# Minibinder variants against a DUF4468 domain-containing protein

The target is a DUF4468 domain-containing protein from Niabella.

Target sequence: MKKILTILTLAITTGSVFAQKAQEGRIQYKKTDQPAILITYNYPPEVVDNALKAKMADLRLTGQSNRGFLVYKNSVIPSITSSKLDYSFKTEQQGSKGNEKTTLYLLMEGSGNISGDAVVLASRAKAFLEDLSSNVTRSNTIFQIKKQEAIMVDEEKKLKTLQDAYSALDQKVKAQEKIVASQKSVLDDLKAK

Starting binder sequence: SPPDSELSPEELRARRRQQREQRITRRYFNQLQREAVRATGGAPVNFNALWEAARALAREEMA

Computed backbone of the complex, before any changes:
Amino acid sequence: MKKILTILTLAITTGSVFAQKAQEGRIQYKKTDQPAILITYNYPPEVVDNALKAKMADLRLTGQSNRGFLVYKNSVIPSITSSKLDYSFKTEQQGSKGNEKTTLYLLMEGSGNISGDAVVLASRAKAFLEDLSSNVTRSNTIFQIKKQEAIMVDEEKKLKTLQDAYSALDQKVKAQEKIVASQKSVLDDLKAK
Amino acid sequence: SPPDSELSPEELRARRRQQREQRITRRYFNQLQREAVRATGGAPVNFNALWEAARALAREEMA
Repeated sequence: MKKILTILTLAITTGSVFAQKAQEGRIQYKKTDQPAILITYNYPPEVVDNALKAKMADLRLTGQSNRGFLVYKNSVIPSITSSKLDYSFKTEQQGSKGNEKTTLYLLMEGSGNISGDAVVLASRAKAFLEDLSSNVTRSNTIFQIKKQEAIMVDEEKKLKTLQDAYSALDQKVKAQEKIVASQKSVLDDLKAK
Repeated sequence: SPPDSELSPEELRARRRQQREQRITRRYFNQLQREAVRATGGAPVNFNALWEAARALAREEMA
């Protein structure tokens, strides 16, 4: 009993602790290689894009596409800073269908004097991207539901086509049965003579 | 974070070094940001780049 409980306790792993972590990296921006904050999610780019847009919409922000980036100009992301900054996001697909991963890059630009908080801004930006993970997971669920609904619509159309064909064939069979019955009657009459 | 009293001597030294690095980095960041504002006339600058530069200067000072 105690031996079994000890073994079960030791079998608990920390695998979930190594979920997506934001890190520092670089990306081509305005024709130069620039520092950015990044995170890799194990989901397709559409899932990540939708999650990001939904999160920013909750903050009442609408981005504009500019040279491959989704740009939120002069915007406040309160979890990062109360100051208005330009936030530029880009998704980059990795892997192939069935094993897609998406790296989301974030650059922060400002023109005002934001003194004293560079380390806090970076860590808060990393936290924003890490906190988005749950939004990405929910976005994938919605994405998979929509895919399944499309499959259902397509399969329902196939079923209707088959049902229509069956009905048409059934009508032809019944018509031929009537012809056979009629001709059998004619034949029977001829034989009675 | 655990309080200082819960850390080993080695862990406490690492925390103090990290805290010192952060203080020095903040000082260089403010300096670089002021210089960037003067140099660019207030144009937007990449805060990640300023942070990287500030951290590098802090680490150099602490070396």

All structures and changes in binding here are computed predictions, not measurements.

## Mutant 1: p.Phe29Arg, p.Arg55Thr

Relative to the running best, here the starting design, p.Phe29Arg with p.Arg55Thr makes the predicted interaction weaker. Binder helix 1 trades an aromatic ring for a positive charge, and helix 2 loses a charge. Neither design docks reliably, so contacts cannot explain the decline.

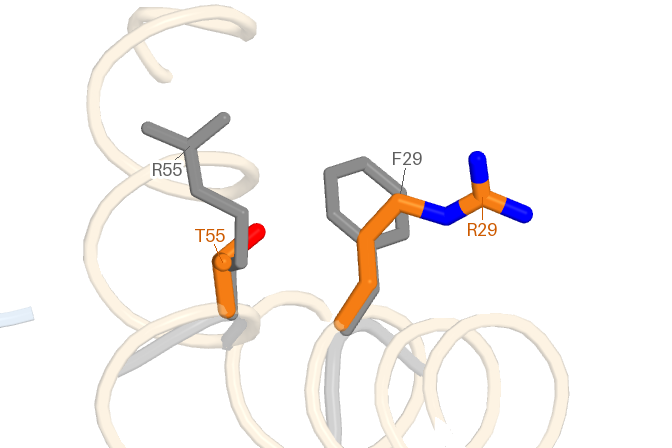
Swaps p.Phe29Arg and p.Arg55Thr, with the old binder laid onto the new pose, old side chains gray and new ones orange; target residues, blue in close-ups, are too distant to appear. Dashes in these pictures mark polar contacts in a single prediction; the text follows the consensus of the predictions, so the two can differ.

## Mutant 2: p.Asn46Ser

The binder bearing p.Asn46Ser underperforms the running best in the prediction. A loop amide becomes a shorter hydroxyl side chain, but the binder's placement is uncertain before and after, leaving the cause open.

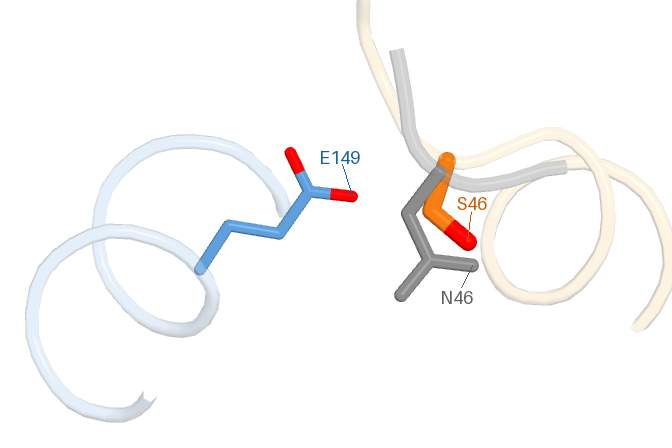
Swap p.Asn46Ser near target Glu149, with the old binder laid onto the new pose.

## Mutant 3: p.Asn30Asp, p.Pro44Asp, p.Glu52Asp

For p.Asn30Asp, p.Pro44Asp and p.Glu52Asp together, the computed verdict is destabilizing for binding. Binder helix 1 and the loop gain negative charges, while an acid in helix 2 shortens. There is still no dependable interface to interpret, and the starting design stays.

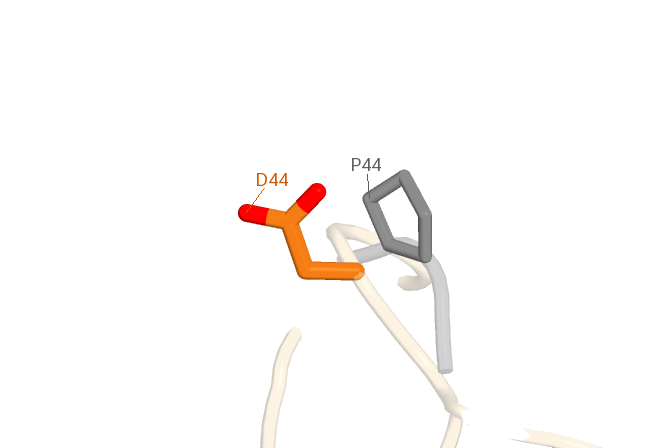
Swap p.Pro44Asp, with the old binder laid onto the new pose and no target residue near enough to draw.

## Mutant 4: p.Arg26Val, p.Trp51Leu

With p.Arg26Val and p.Trp51Leu, predicted binding improves greatly over the running best. The binder now takes a defined position. Its Val26, in helix 1, rests against target Val119, while Leu51, in helix 2, grazes target Ala118, Val119 and Ala122.

Compact hydrophobic side chains plausibly suit this nonpolar target helix better than a long charged arginine or bulky tryptophan, though neither swap is tested alone. Both carry forward.

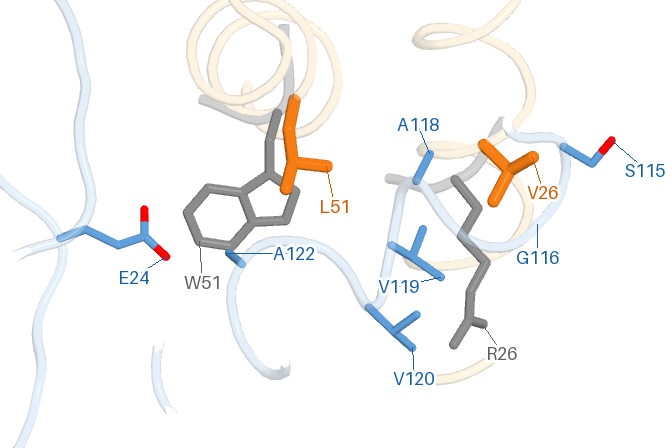
Swaps p.Trp51Leu and p.Arg26Val among target residues including Ala118, Val119 and Ala122.

## Mutant 5: p.Ala49Leu, p.Glu52Asp

If the binder undergoes p.Ala49Leu and p.Glu52Asp, its complex is expected to form far less readily. In binder helix 2, Leu49 meets target Pro35 as alanine does. Glu52's salt bridge with target Arg26 disappears, and the shorter Asp52 lies near the like charge of target Glu24. That repulsion may contribute, but cannot be separated from the leucine's effect. Mutant 4 stays.

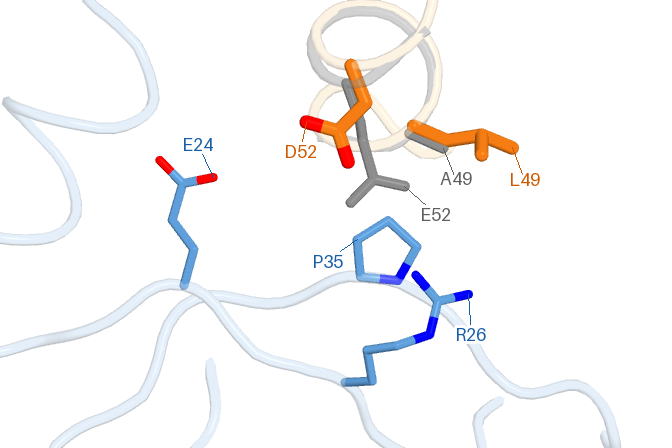
Swaps p.Glu52Asp and p.Ala49Leu beside target Glu24, Arg26 and Pro35.

## Mutant 6: p.Gln22Asp

The model estimates that p.Gln22Asp leaves binding about unchanged. In binder helix 1, a glancing contact with target Val119 becomes closer. Binder Val26 gains packing with target Asp117, and Leu51 with target Ala118, while Phe29 loses target Ile114. These shifts may offset one another, and the swap is not kept here.

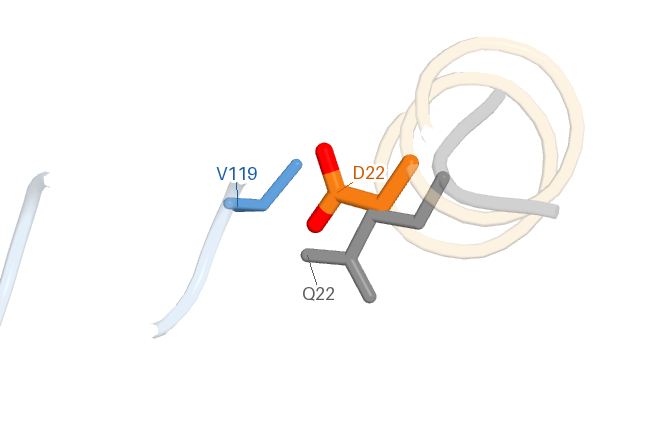
Swap p.Gln22Asp beside target Val119.

## Mutant 7: p.Ala43Gly, p.Ala49Val, p.Glu52Leu

Relative to the running best, p.Ala43Gly, p.Ala49Val and p.Glu52Leu make the modelled interaction much weaker. Beforehand, binder loop residue Ala43 brushes target Gly110 and Ser111, Ala49 meets target Pro35, and Glu52 pairs with target Arg26. Afterward, the binder cannot be placed reliably. A looser loop, a branched valine in the helix or the missing charge could each contribute.

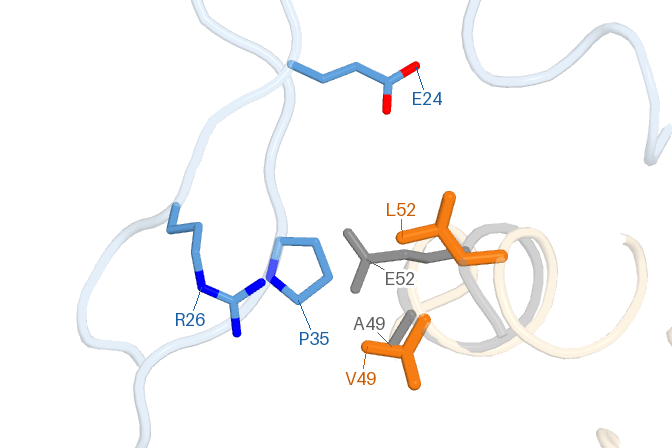
Swaps p.Glu52Leu and p.Ala49Val with target Glu24, Arg26 and Pro35.

## Mutant 8: p.Gln22Arg, p.Phe29Ala, p.Glu52Arg

The binder bearing p.Gln22Arg, p.Phe29Ala and p.Glu52Arg is predicted to fall far short of the running best, and its docking becomes uncertain. It gives up Gln22's light contact with target Val119, the Phe29 ring against target Ile114 and Ala118, and the acid paired with target Arg26. Lost packing and charge reversal are both plausible causes.

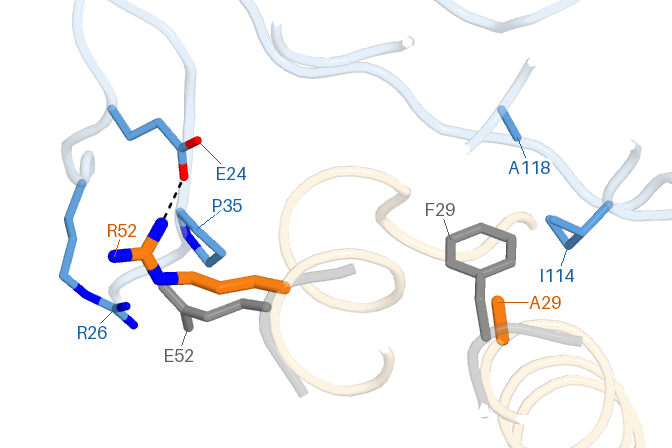
Swaps p.Glu52Arg and p.Phe29Ala with target Glu24, Arg26, Pro35, Ile114 and Ala118.

## Mutant 9: p.Pro44Asn

The swap is p.Pro44Asn, and the predicted verdict is destabilizing for binding. In the binder loop, asparagine keeps proline's contacts with target Glu109 and Gly110 and adds a hydrogen bond to target Asp86. The contacts do not explain the decline; proline's rigidity may be worth more than the added bond.

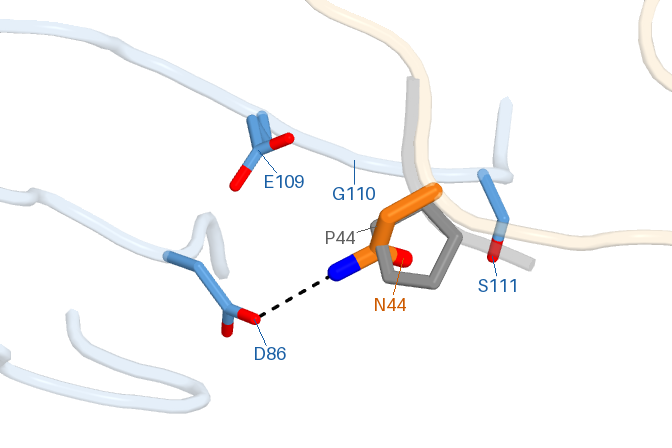
Swap p.Pro44Asn beside target Asp86, Glu109, Gly110 and Ser111.

## Mutant 10: p.Val37Gln, p.Pro44Arg, p.Asn46Met

With p.Val37Gln, p.Pro44Arg and p.Asn46Met, computed binding deteriorates sharply. In the running best, Val37 of binder helix 1 skims target Ser111, Pro44 lies against target Glu109 and Gly110, and Asn46 hydrogen-bonds to target Gln34 and the Pro35 backbone. The mutant has no trustworthy placement. Methionine cannot replace those polar bonds, and losing proline may also hurt. Mutant 4 remains the running best.

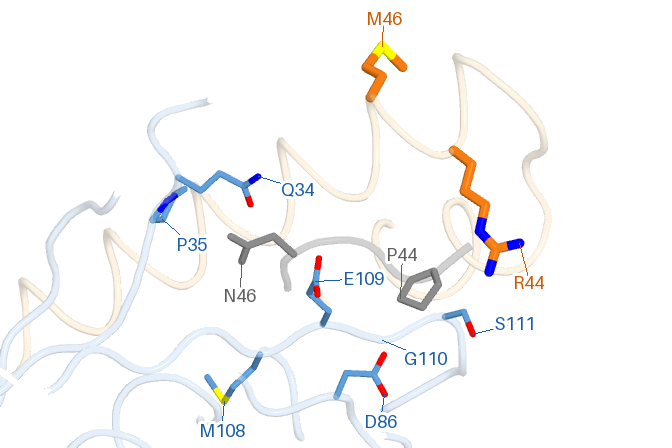
Swaps p.Asn46Met and p.Pro44Arg laid onto the earlier design's pose, with target residues including Gln34, Pro35, Glu109 and Gly110.

## Mutant 11: p.Gln22Asp, p.Val45Gln, p.Ala49Arg

If the binder takes p.Gln22Asp, p.Val45Gln and p.Ala49Arg, its complex is expected to form more readily. Binder Arg49 keeps the contact with target Pro35 and adds a hydrogen bond to target Gln34. Loop residue Gln45 retains valine's backbone bond to target Gly110, and Asp22 sits closer to target Val119. Elsewhere, binder Val26 gains target Asp117, while losses include Asn46's bond to the target Pro35 backbone.

Since p.Gln22Asp alone is neutral, the gain probably involves position 45, position 49 or the combination. All three swaps carry forward.

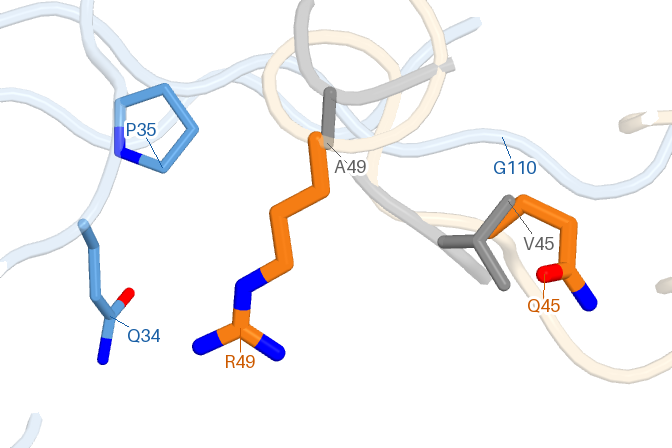
Swaps p.Val45Gln and p.Ala49Arg beside target Gln34, Pro35 and Gly110.

## Mutant 12: p.Asp22Phe

The model estimates that p.Asp22Phe greatly diminishes binding. Both side chains lie against target Val119, but other contacts rearrange: binder Val26, Phe47 and Asn48 lose packing with target Asp117, Met108 and Ala36, respectively, despite gains in and near the loop. The large ring may nudge the binder out of its preferred fit. Asp22 stays.

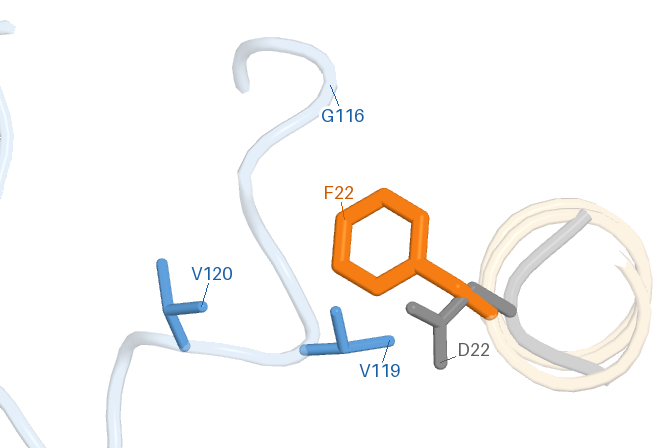
Swap p.Asp22Phe near target Gly116, Val119 and Val120, with the old binder laid onto the new pose.

## Mutant 13: p.Phe47Leu, p.Glu52Phe

Relative to the running best, p.Phe47Leu with p.Glu52Phe makes the predicted interaction much weaker. In binder helix 2, Leu47 retains phenylalanine's neighbours, including target Leu85, Met108, Ile114 and Leu121. Phe52 touches target Glu24 and Pro35 but cannot form the salt bridge with target Arg26. Binder Asn48 also loses its bond to the target Leu106 backbone. Poorer filling at 47 or the change at 52 could be responsible.

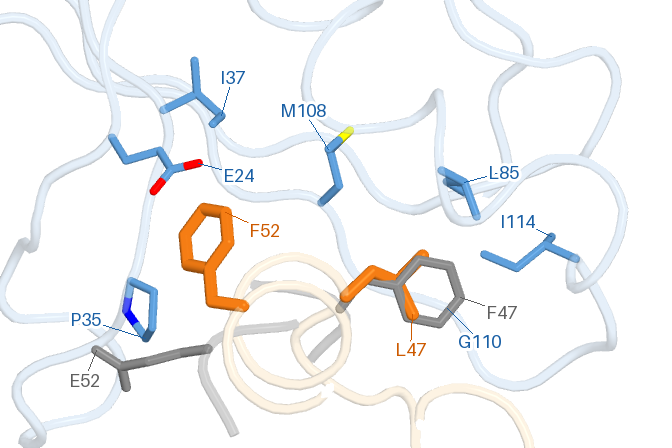
Swaps p.Phe47Leu and p.Glu52Phe among target residues including Glu24, Pro35, Leu85, Met108 and Ile114.

## Mutant 14: p.Phe47Trp

For p.Phe47Trp, the computed verdict is strongly destabilizing for binding. Tryptophan keeps the backbone bond with target Met108, but exchanges target Leu85 and Gly110 for Ala118 and Ala122. Binder Asn48 again loses its bond to target Leu106. This isolated swap suggests that the hydrophobic pocket fits a phenyl ring better than the larger indole. Mutant 11 stays.

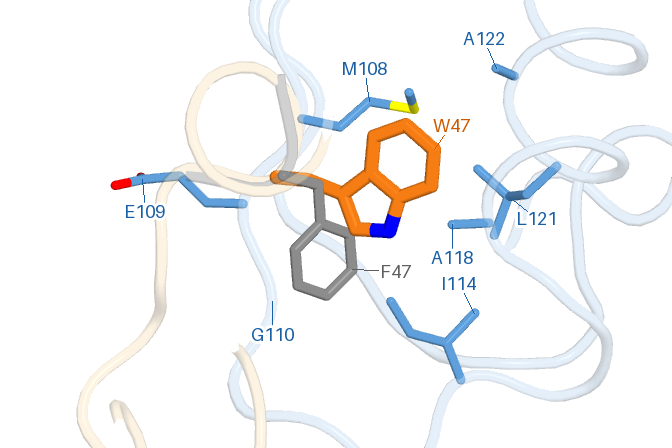
Swap p.Phe47Trp among target residues including Met108, Ile114, Ala118, Leu121 and Ala122.

## Mutant 15: p.Asn48Phe

The binder bearing p.Asn48Phe is predicted to outperform the running best. In binder helix 2, asparagine contacts target Pro35, Ala36 and Leu107 and hydrogen-bonds to the target backbone at Leu106 and Met108. Phenylalanine gives up those bonds but extends the packing to target Ile37, Met108 and Ala122. Covering this nonpolar surface plausibly outweighs the polar loss.

Binder Gln33 and Asn46 also gain bonds to the target backbone at Ile114 and Pro35, while Phe47 leaves target Leu85 and Gly110. The swap carries forward.

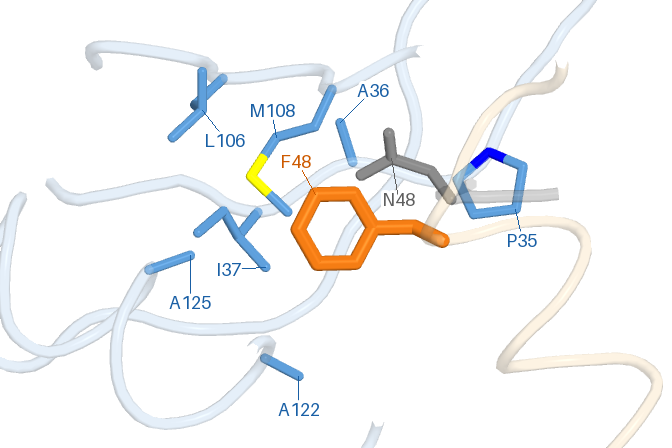
Swap p.Asn48Phe among target residues including Pro35, Ala36, Ile37, Met108 and Ala122.

## Mutant 16: p.Asp22Asn, p.Gln45Glu, p.Glu52Asp

With p.Asp22Asn, p.Gln45Glu and p.Glu52Asp, modelled binding holds about steady. Binder Asn22 still meets target Val119, and Glu45 keeps the backbone bond with target Gly110. Asp52 again loses the salt bridge and approaches target Glu24. The bridge therefore seems dispensable in this setting, which cautions against blaming it alone for mutant 5. These swaps are not kept.

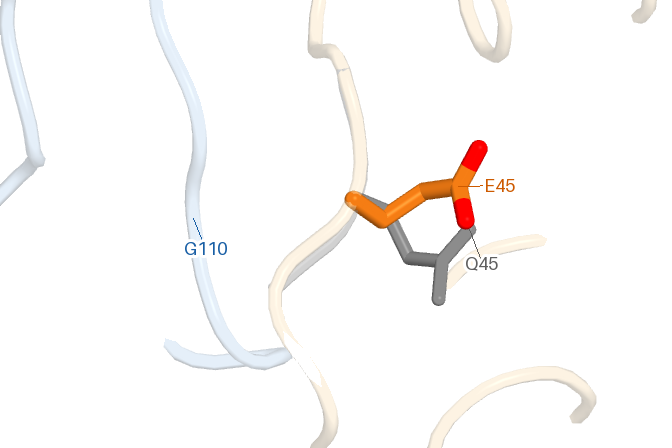
Swap p.Gln45Glu beside target Gly110.

## Mutant 17: p.Val37Leu, p.Gln45Met, p.Glu52Asp

If the binder undergoes p.Val37Leu, p.Gln45Met and p.Glu52Asp, its complex is expected to form about as readily. Binder Leu37, like valine, only skims target Ser111 and Gly112, and Asp52 again trades the salt bridge for proximity to target Glu24. Met45 preserves the bond with target Gly110, presumably because it runs through the backbone. The running best is unchanged.

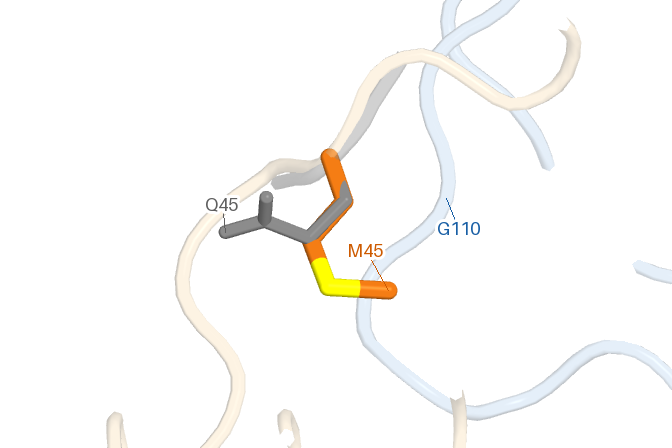
Swap p.Gln45Met beside target Gly110.

## The overall best

Mutant 15 ranks highest, with a confidently modelled interface and predicted binding far better than the start. It carries p.Gln22Asp, p.Arg26Val, p.Val45Gln, p.Asn48Phe, p.Ala49Arg and p.Trp51Leu.

Final sequence: SPPDSELSPEELRARRRQQREDRITVRYFNQLQREAVRATGGAPQNFFRLLEAARALAREEMA

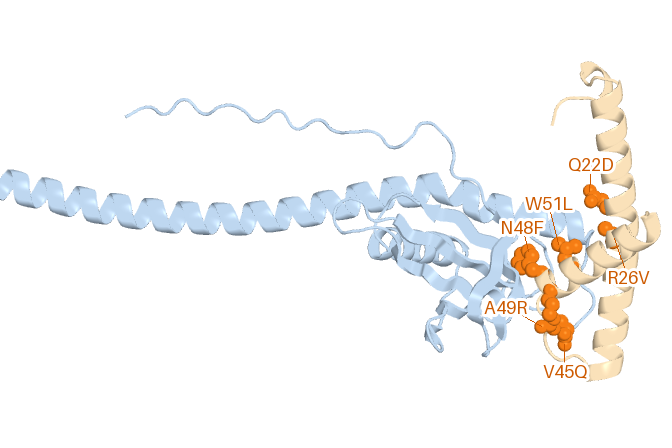
The whole final complex, with the target pale blue, the binder pale orange and side chains that differ from the start as orange spheres.

## What this target wants from a binder

The predictions favor a hydrophobic centre of binder Phe47 and Phe48, covering the target strands around Ile37 and Met108 and the helix around Ala122. Nearby, they favor compact nonpolar Val26 and Leu51, supported only as a pair, with binder Thr25 and Phe29 lying against target Val119 and Ala118.

Around this centre, the favored design hydrogen-bonds through the amides of binder Gln33 and Asn46 and the backbones of positions 45 and 47. Position 45 appears to accept glutamine, glutamate or methionine, and position 22 a modest polar side chain. Binder Arg49 and Glu52 flank target Pro35, though arginine's benefit is never isolated and aspartate at 52 is tolerated in some combinations.

The predictions argue most directly against phenylalanine at binder position 22, tryptophan at 47 and asparagine in place of Pro44. Hydrophobic or positive residues at 52, and leucine or valine at 49, also accompany large predicted losses, but always alongside other swaps.